# Designing a minibinder against a CBS domain protein

The target is a CBS domain-containing protein from Acidobacteriota, and the sequence used may represent just one domain of it.

Target sequence: MILIRDVISDREGYSVHASQTVLEAAQFMAARNIGAVCVVDDDGQLQCVLSERDILKKVVAENLNPADVKVSAIANEPRAIIRCDERPHDAIMRMEQIGSRHLPVFDEDRWVGMLSIRDLLRVEVGEQGDELKLLHDYISQ

The site combines strands, loops and a helix, with hydrophobic patches bordered by charged side chains. An 84-residue minibinder approaches it mainly through three strands.

Starting binder: DDRPLYIARITPIRRDLFIVQADPADEGDDGYRGLPVFYLDVRLSPEQAALPRRERFAIAARAFEAFAAERGIRFEFSERDRRR

Predicted complex (target, then binder):
Amino acid sequence: MILIRDVISDREGYSVHASQTVLEAAQFMAARNIGAVCVVDDDGQLQCVLSERDILKKVVAENLNPADVKVSAIANEPRAIIRCDERPHDAIMRMEQIGSRHLPVFDEDRWVGMLSIRDLLRVEVGEQGDELKLLHDYISQ
Amino acid sequence: DDRPLYIARITPIRRDLFIVQADPADEGDDGYRGLPVFYLDVRLSPEQAALPRRERFAIAARAFEAFAAERGIRFEFSERDRRR
């Protein structure tokens, strides 16, 4: 049985600082081909999450200059999280429920990373059945 | 009681922000198919955020209890959360 800890093993957590600009965050995300980042403070504590959808809706669609907007101004508090000891189908259902393609990952009470829907697609090669069907149904909406 | 049982878990995101998530109790592959999941974000006031960890968790637990009662959700907190 595959757990979320297995899906994200050997991968660094991606984060940006709350004081950085949206342009800096977008460049960081583009360089790493990721659709979301965790936003942290000076102590590395998770504050909120920023997605490319947030940038599209709150900056680009509003005709704002991303160099003039701070990440903290548009990032959202997480609505849900996923724990390392949960399963891929738990993550898929939670992503569907909140309309997100990303979830912050926690080991007990400690933030350890970000899970993407793309990460879950990679799992389907080694597992068949319910997780693959749930993911396919969500993506096909 | 014939309502589905949910297991609620409390996760501290920040000192002033908790998320409580409730999923149907595991009944095998089909046990939770088609059932909703629930989540509640609990934001603490600055005064509440200054409280010790145990008391901050208790605030989040009480908030979820009220949330669940309002919606008729049958639940228990996870074993870990009950020990606090």
């Amino acid at each position: 049985m595959i757990l979320i800890r297995d899906v994200i093993s050997d991968r660094e957590g991606y984060s940006v600082h709350a004081s950085q600009t949206v342009l800096e965050a977008a460049q960081f995300m583009a360089a790493r081909n990721i659709g979301a980042v965790c936003v942290v403070d000076d102590d590395g504590q998770l504050q909120c999450v920023l997605s490319e959808r947030d940038i599209l809706k709150k900056v680009v669609a509003e005709n704002l200059n991303p160099a003039d907007v701070k990440v903290s101004a548009i990032a959202n508090e997480p609505r849900a999280i996923i724990r390392c000891d949960e399963r891929p189908h738990d993550a898929i259902m939670r992503m569907e429920q909140i309309g997100s393609r990303h979830l912050p990952v926690f080991d007990e009470d400690r933030w350890v990373g970000m899970l993407s829907i793309r990460d879950l697609l990679r799992v389907e090669v080694g597992e068949q059945g319910d997780e693959l069907k749930l993911l396919h149904d969500y993506i096909s909406q | 009681d014939d309502r589905p049982l949910y297991i609620a878990r409390i996760t501290p995101i920040r000192r002033d922000l908790f998320i409580v998530q409730a999923d149907p109790a595991d009944e095998g592959d089909d046990g939770y198919r088609g059932l909703p999941v629930f989540y509640l974000d609990v934001r603490l006031s600055p005064e509440q955020a200054a409280l010790p960890r145990r008391e901050r968790f208790a605030i989040a637990a009480r908030a979820f209890e009220a949330f669940a009662a309002e919606r008729g959700i049958r639940f228990e907190f996870s074993e870990r959360d009950r020990r606090r």

All structures and binding outcomes here are computed, not measured in a laboratory. Each mutant is built from and compared with the reference, meaning the best design so far. Substitutions are always in the binder.

## The first strand and its neighbours

With p.Thr11Leu/p.Arg14Gln, the binder is expected to bind far less tightly. In the reference, Thr11 rests on target Ile81 and Phe106, while Arg14 forms a salt bridge with target Glu77 and a hydrogen bond to the Gln47 backbone. Leucine adds bulk and glutamine removes the charge. Either could matter, but the mutant has no reliable modelled placement to inspect.

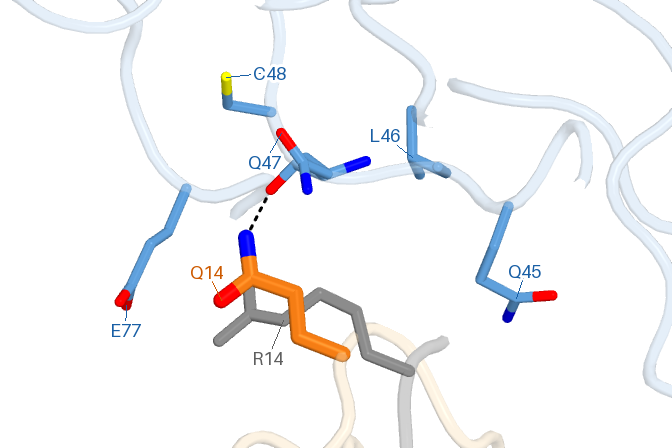
Binder p.Arg14Gln near target Gln47 and Glu77, with the old side chain gray, the new one orange and target residues blue. In every panel, a dashed line is a polar contact in that particular model; the text follows the consensus of the predictions, so the two can differ.

Computationally, the binder carrying p.Ile10Leu/p.Arg14Val/p.Leu17Val/p.Asp29Glu compares very unfavorably with the reference, and its position on the target is uncertain. Ile10 only grazes the target and Asp29 makes no lasting contact, but Arg14 and Leu17 both meet target Glu77. Shortening both to valine may leave that loop unsupported.

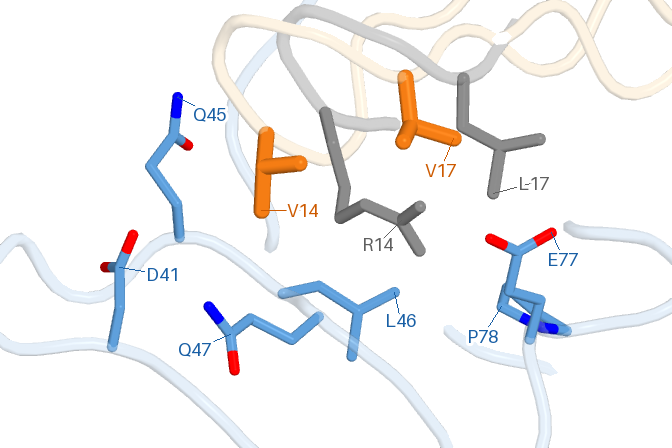
Binder p.Arg14Val/p.Leu17Val near target Gln47, Glu77 and Pro78.

With p.Thr11Val/p.Ile13Met/p.Arg43Val/p.Phe57Tyr in place, the binder is predicted to bind much worse, again without a dependable pose. Ile13 normally sits against target Leu46, Pro78 and Phe106, and Arg43 supplies another salt bridge to Glu77. Valine cannot form that bridge, but the accompanying changes at positions 11, 13 and 57 prevent us from assigning blame.

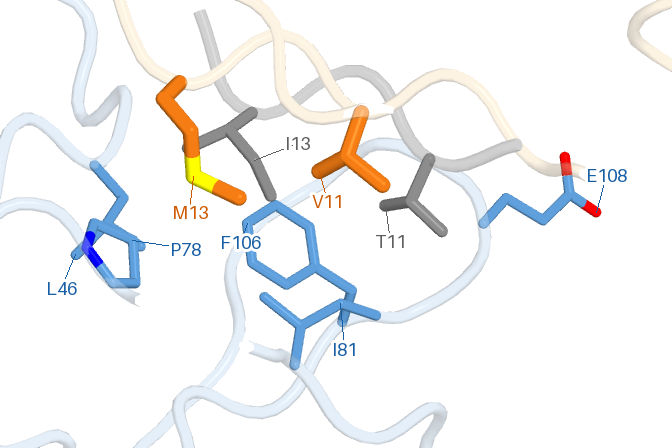
Binder p.Thr11Val/p.Ile13Met near target Leu46, Pro78, Ile81 and Phe106.

## The third strand and surrounding positions

For p.Glu27Ala/p.Asp41Asn, the prediction is a large improvement, and this mutant becomes the reference. Binder position 27 has no steady contact before or after. Asp41 also has none, whereas Asn41 hydrogen-bonds to the backbone of target Pro78. An amide can donate a hydrogen to a backbone carbonyl, which a carboxylate cannot. This is a plausible cause, although removing two negative charges near a site containing acidic residues may also contribute.

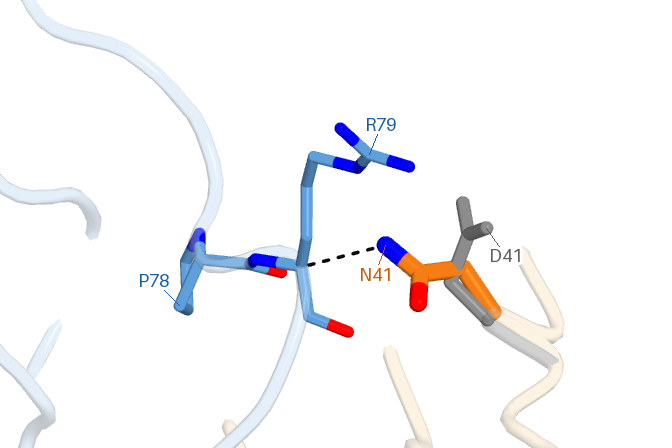
Binder p.Asp41Asn beside target Pro78 and Arg79.

The predicted effect of p.Glu65Arg on binding is neutral, so the reference stays. Neither side chain at this binder helix position engages the target, which probably explains why charge reversal is tolerated. Elsewhere, binder Tyr39 shifts from target Arg79 toward Ala80 and Arg94, with no net benefit.

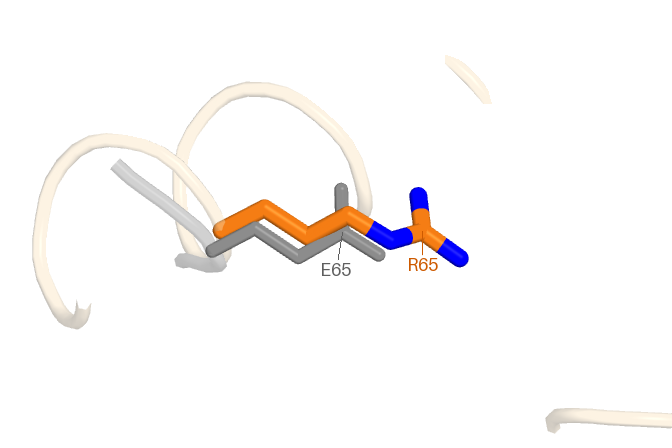
Binder p.Glu65Arg, with no target residue close enough to draw.

Modelled binding for p.Tyr32Phe is neither helped nor hurt, and Tyr32 is retained. Removing the hydroxyl from this binder loop residue costs a hydrogen bond to target Asp90, while the phenylalanine ring lies against Met93. Binder Tyr39 also loses its packing against target Arg79. The Asp90 bond appears dispensable.

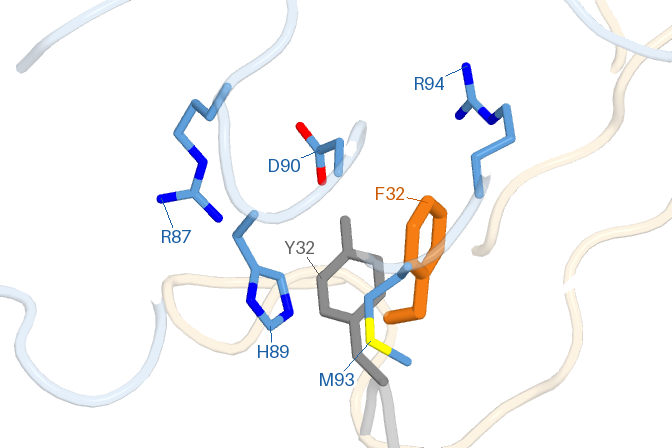
Binder p.Tyr32Phe near target His89, Asp90 and Met93.

With p.Tyr39Met, the binder is expected to bind more tightly, and the substitution is carried forward. Tyr39 hydrogen-bonds to target Arg79 and leans on Arg79 and Ile98, whereas Met39 settles against Ala80 and Gln97. A flexible, nonpolar side chain may fit between the target's loop and helix better than a rigid ring, even at the price of a hydrogen bond.

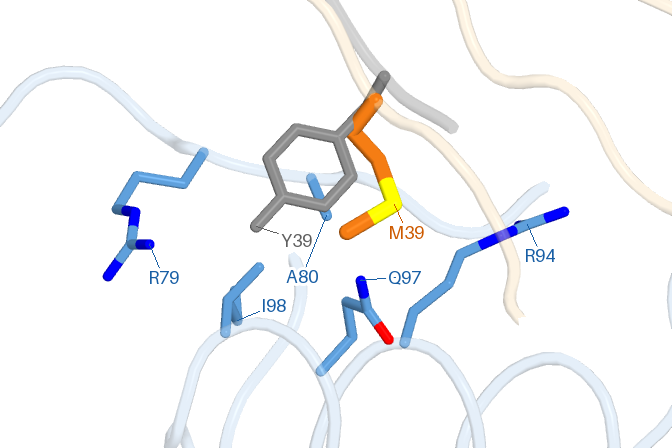
Binder p.Tyr39Met among target Arg79, Ala80, Gln97 and Ile98.

## The binder's loop and adjoining strands

Computationally, p.Arg14His/p.Asp23Tyr/p.Gly31Glu/p.Tyr32Lys binds comparably to the reference and is not kept. His14 still touches target Gln47 but loses arginine's hydrogen bond and salt bridge. Glu31 and Lys32 give up the contacts around target His89, and binder Gln21 loses some packing. Meanwhile, Tyr23 trades a salt bridge with target Arg94 for packing on Arg83, Glu86 and Arg94 and a hydrogen bond to Arg83. Gains may offset losses, but Arg14 is evidently replaceable in this setting.

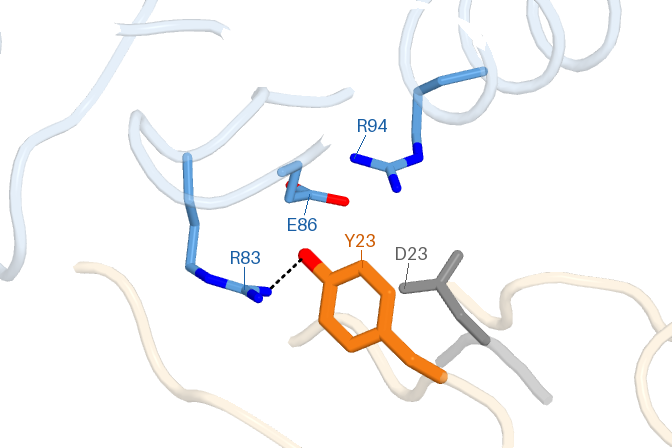
Binder p.Asp23Tyr near target Arg83, Glu86 and Arg94.

With p.Arg33Trp/p.Met39Lys in place, the binder is predicted to bind worse. Unlike Arg33, Trp33 reaches the target, at His89, Asp130 and Leu134. Lys39 exchanges methionine's Ala80 and Gln97 contacts for Arg79 and Ile98, hydrogen-bonding to the Arg79 backbone, and the bridge from binder Arg14 to target Glu77 disappears. A positive charge near target Arg79 and Arg94 could be costly. Additional contacts do not guarantee a better design.

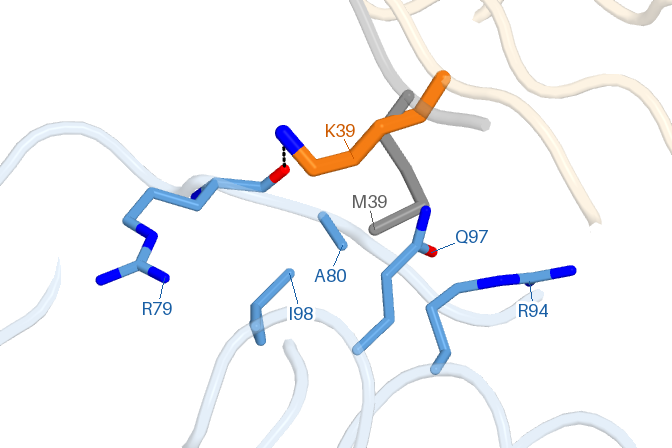
Binder p.Met39Lys among target Arg79, Ala80, Arg94 and Ile98.

For p.Asp29Ala, the calculation shows essentially no change, and the reference stands. Asp29 has no lasting contact and Ala29 merely brushes target Asp130. Removing a negative charge is therefore not helpful everywhere on the binder.

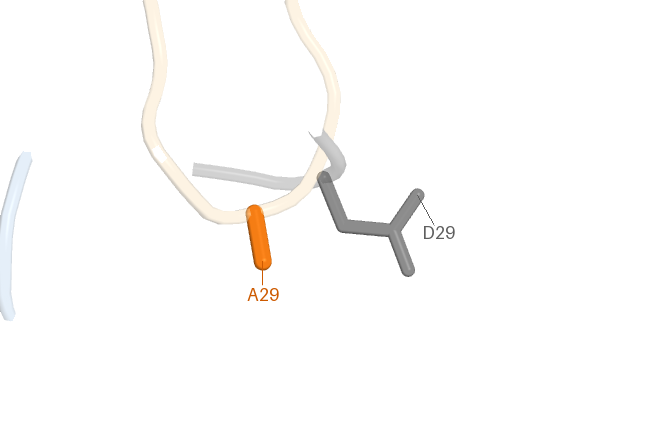
Binder p.Asp29Ala, with no target residue near enough to show.

## The hydrophobic patch and its charged rim

The predicted effect of p.Ile13Trp/p.Asp23Gly/p.Ser45Thr/p.Phe67Trp is an improvement, and all four enter the reference. Ile13 touches target Leu46 and Phe106. Trp13 keeps both, extends to Gln47, Cys48, Val49, Pro78, Ile81 and Pro104, and hydrogen-bonds to the Gln47 backbone. Its broad indole ring, with an NH donor, suits a nonpolar patch edged by backbone.

Gly23 loses the salt bridge to target Arg94 but also removes a negative charge near Glu86. Binder positions 45 and 67 remain out of contact, Ile19 moves from target Ala80 to Ile81, and Gln21 leaves Arg94. Trp13 is the likeliest contributor, though it is not tested alone.

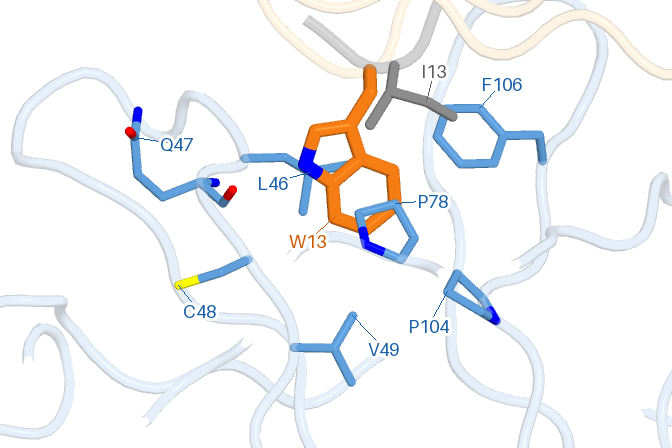
Binder p.Ile13Trp among target Leu46, Gln47, Cys48, Val49, Pro78, Pro104 and Phe106.

Modelled binding for p.Arg53Glu is neither better nor worse, and Arg53 stays. The arginine, on a binder helix, forms a salt bridge with target Asp109, while glutamate makes no steady contact. That bridge seems to add little, perhaps because binder Arg80 also pairs with Asp109.

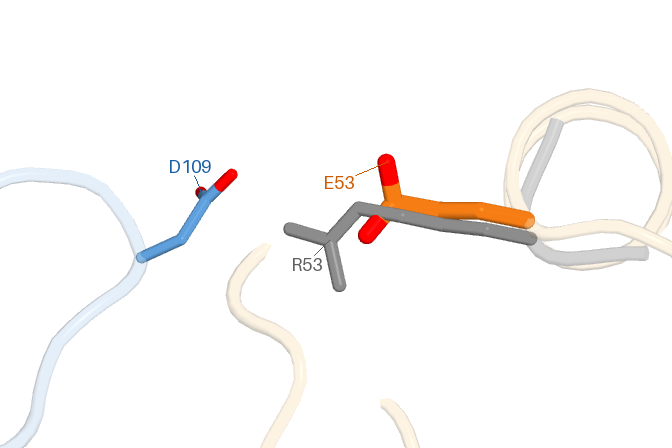
Binder p.Arg53Glu beside target Asp109.

With p.Gly28Trp/p.Arg80Lys, the binder is expected to bind about as tightly, so neither is adopted. Gly28 scarcely reaches target Arg87, while Trp28 lies against Arg87 and His89 without evident reward. Lys80 preserves arginine's salt bridges to target Glu108 and Asp109, suggesting that either positive side chain serves.

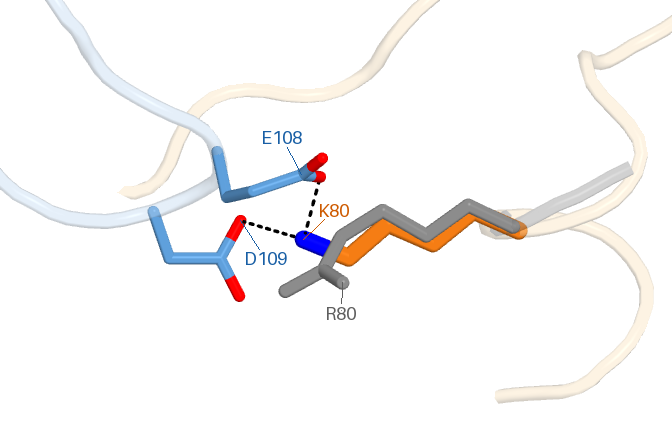
Binder p.Arg80Lys beside target Glu108 and Asp109.

## Along the target's Glu77 to Asp85 stretch

Computationally, p.Arg9Thr/p.Trp13Ile/p.Gln21Ser/p.Asn41Phe compares very unfavorably with the reference and yields no trustworthy pose. Threonine cannot reproduce Arg9's salt bridge to target Asp85, serine may be too short for Gln21's bond to the Ile81 backbone, and phenylalanine lacks the amide that Asn41 offers Pro78. Isoleucine also covers less than Trp13, but earlier designs dock with Ile13, so that reversal alone is an unlikely explanation.

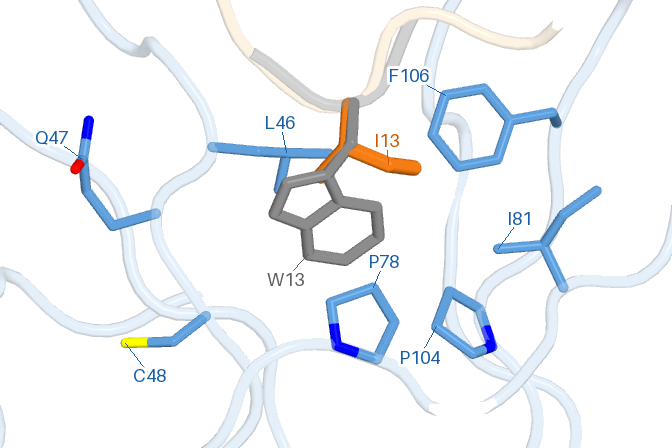
Binder p.Trp13Ile, laid onto the reference pose, near target Leu46, Pro78, Ile81 and Phe106.

With p.Asn41Trp/p.Arg53Tyr/p.Phe57Arg/p.Arg80Ser in place, the binder is predicted to bind far worse, and no convincing complex emerges. Tryptophan may crowd the spot where Asn41 meets target Pro78. The salt bridges from Arg53 and Arg80 to the target's acidic loop also become impossible, and Phe57, which just brushes Asp109, turns charged. These effects cannot be separated.

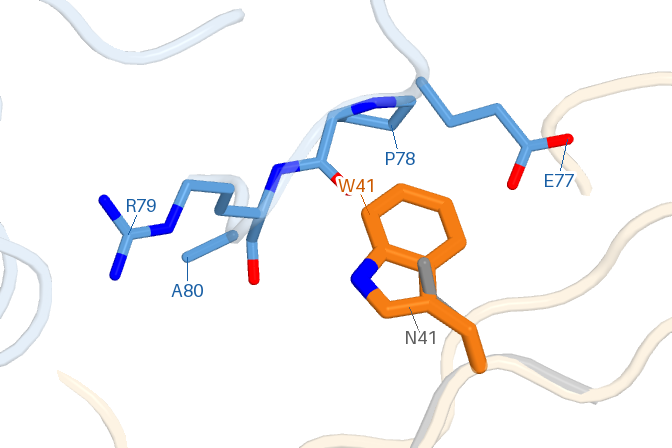
Binder p.Asn41Trp, laid onto the reference pose, near target Glu77, Pro78, Arg79 and Ala80.

For p.Met39Gln, the prediction is a step back. In this reference, Met39 nestles against target Ala80, Arg94, Gln97 and Ile98. Glutamine is similar in length but replaces that packing with a hydrogen bond to the Arg79 backbone. Tyrosine, lysine and glutamine all bond to Arg79, and each of those designs trails its methionine counterpart, suggesting that nonpolar fit matters more here.

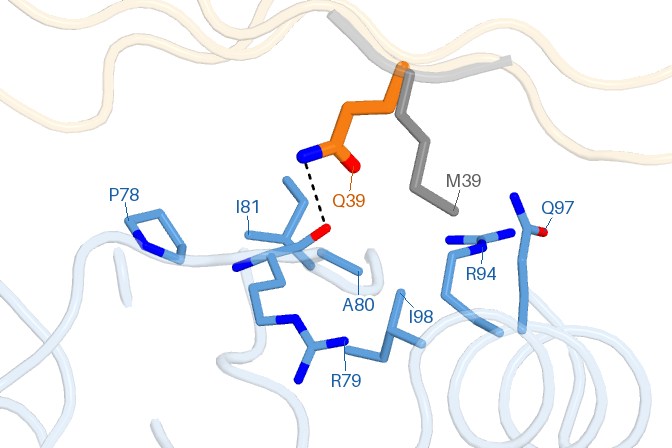
Binder p.Met39Gln among target Arg79, Ala80, Arg94, Gln97 and Ile98.

The computed effect of p.Arg9Met/p.Arg33Tyr is neutral, leaving the reference unchanged. Met9 still rests on target Arg83, losing both the salt bridge to Asp85 and the like-charge approach to Arg83, changes that may cancel. Binder position 33 makes no stable contact with either side chain.

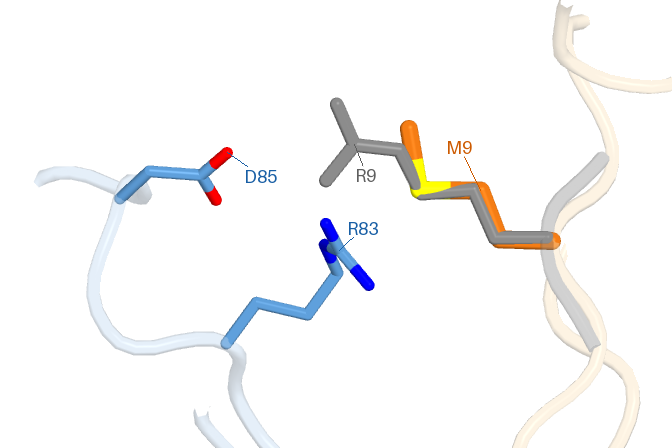
Binder p.Arg9Met beside target Arg83 and Asp85.

## The interface as a whole

The best design carries p.Ile13Trp/p.Asp23Gly/p.Glu27Ala/p.Tyr39Met/p.Asp41Asn/p.Ser45Thr/p.Phe67Trp. It is predicted to bind far better than the starting binder, with a confidently modelled interface.

Final binder: DDRPLYIARITPWRRDLFIVQAGPADAGDDGYRGLPVFMLNVRLTPEQAALPRRERFAIAARAFEAWAAERGIRFEFSERDRRR

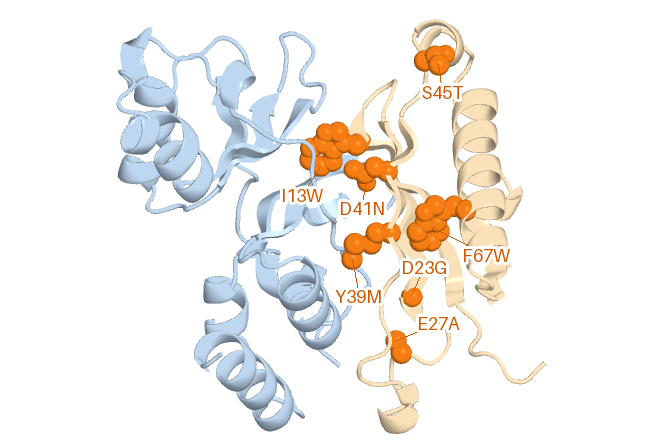
The final complex, with the target pale blue, the binder pale orange and side chains that differ from the start as orange spheres.

The predictions favor a large aromatic residue at binder position 13, covering the target patch around Leu46, Pro78 and Phe106, and a small amide at 41, bonding to the target's Pro78 backbone. Both preferences are inferred from combined substitutions. The most direct evidence is for flexible, nonpolar methionine at 39, between target Ala80 and the helix bearing Ile98.

Around these, the favored design keeps Thr11, Ile19 and Gln21 against target Ile81, Arg14 and Arg43 facing Glu77, and a positive side chain at 80 facing Glu108 and Asp109. The salt bridges from binder positions 9 and 53 appear optional, and extra loop contacts bring no predicted gain. The predictions argue against polar or charged replacements for Met39, bulky rings at 41, and changing several of the strands' contact residues in ways that offer no compensating interaction.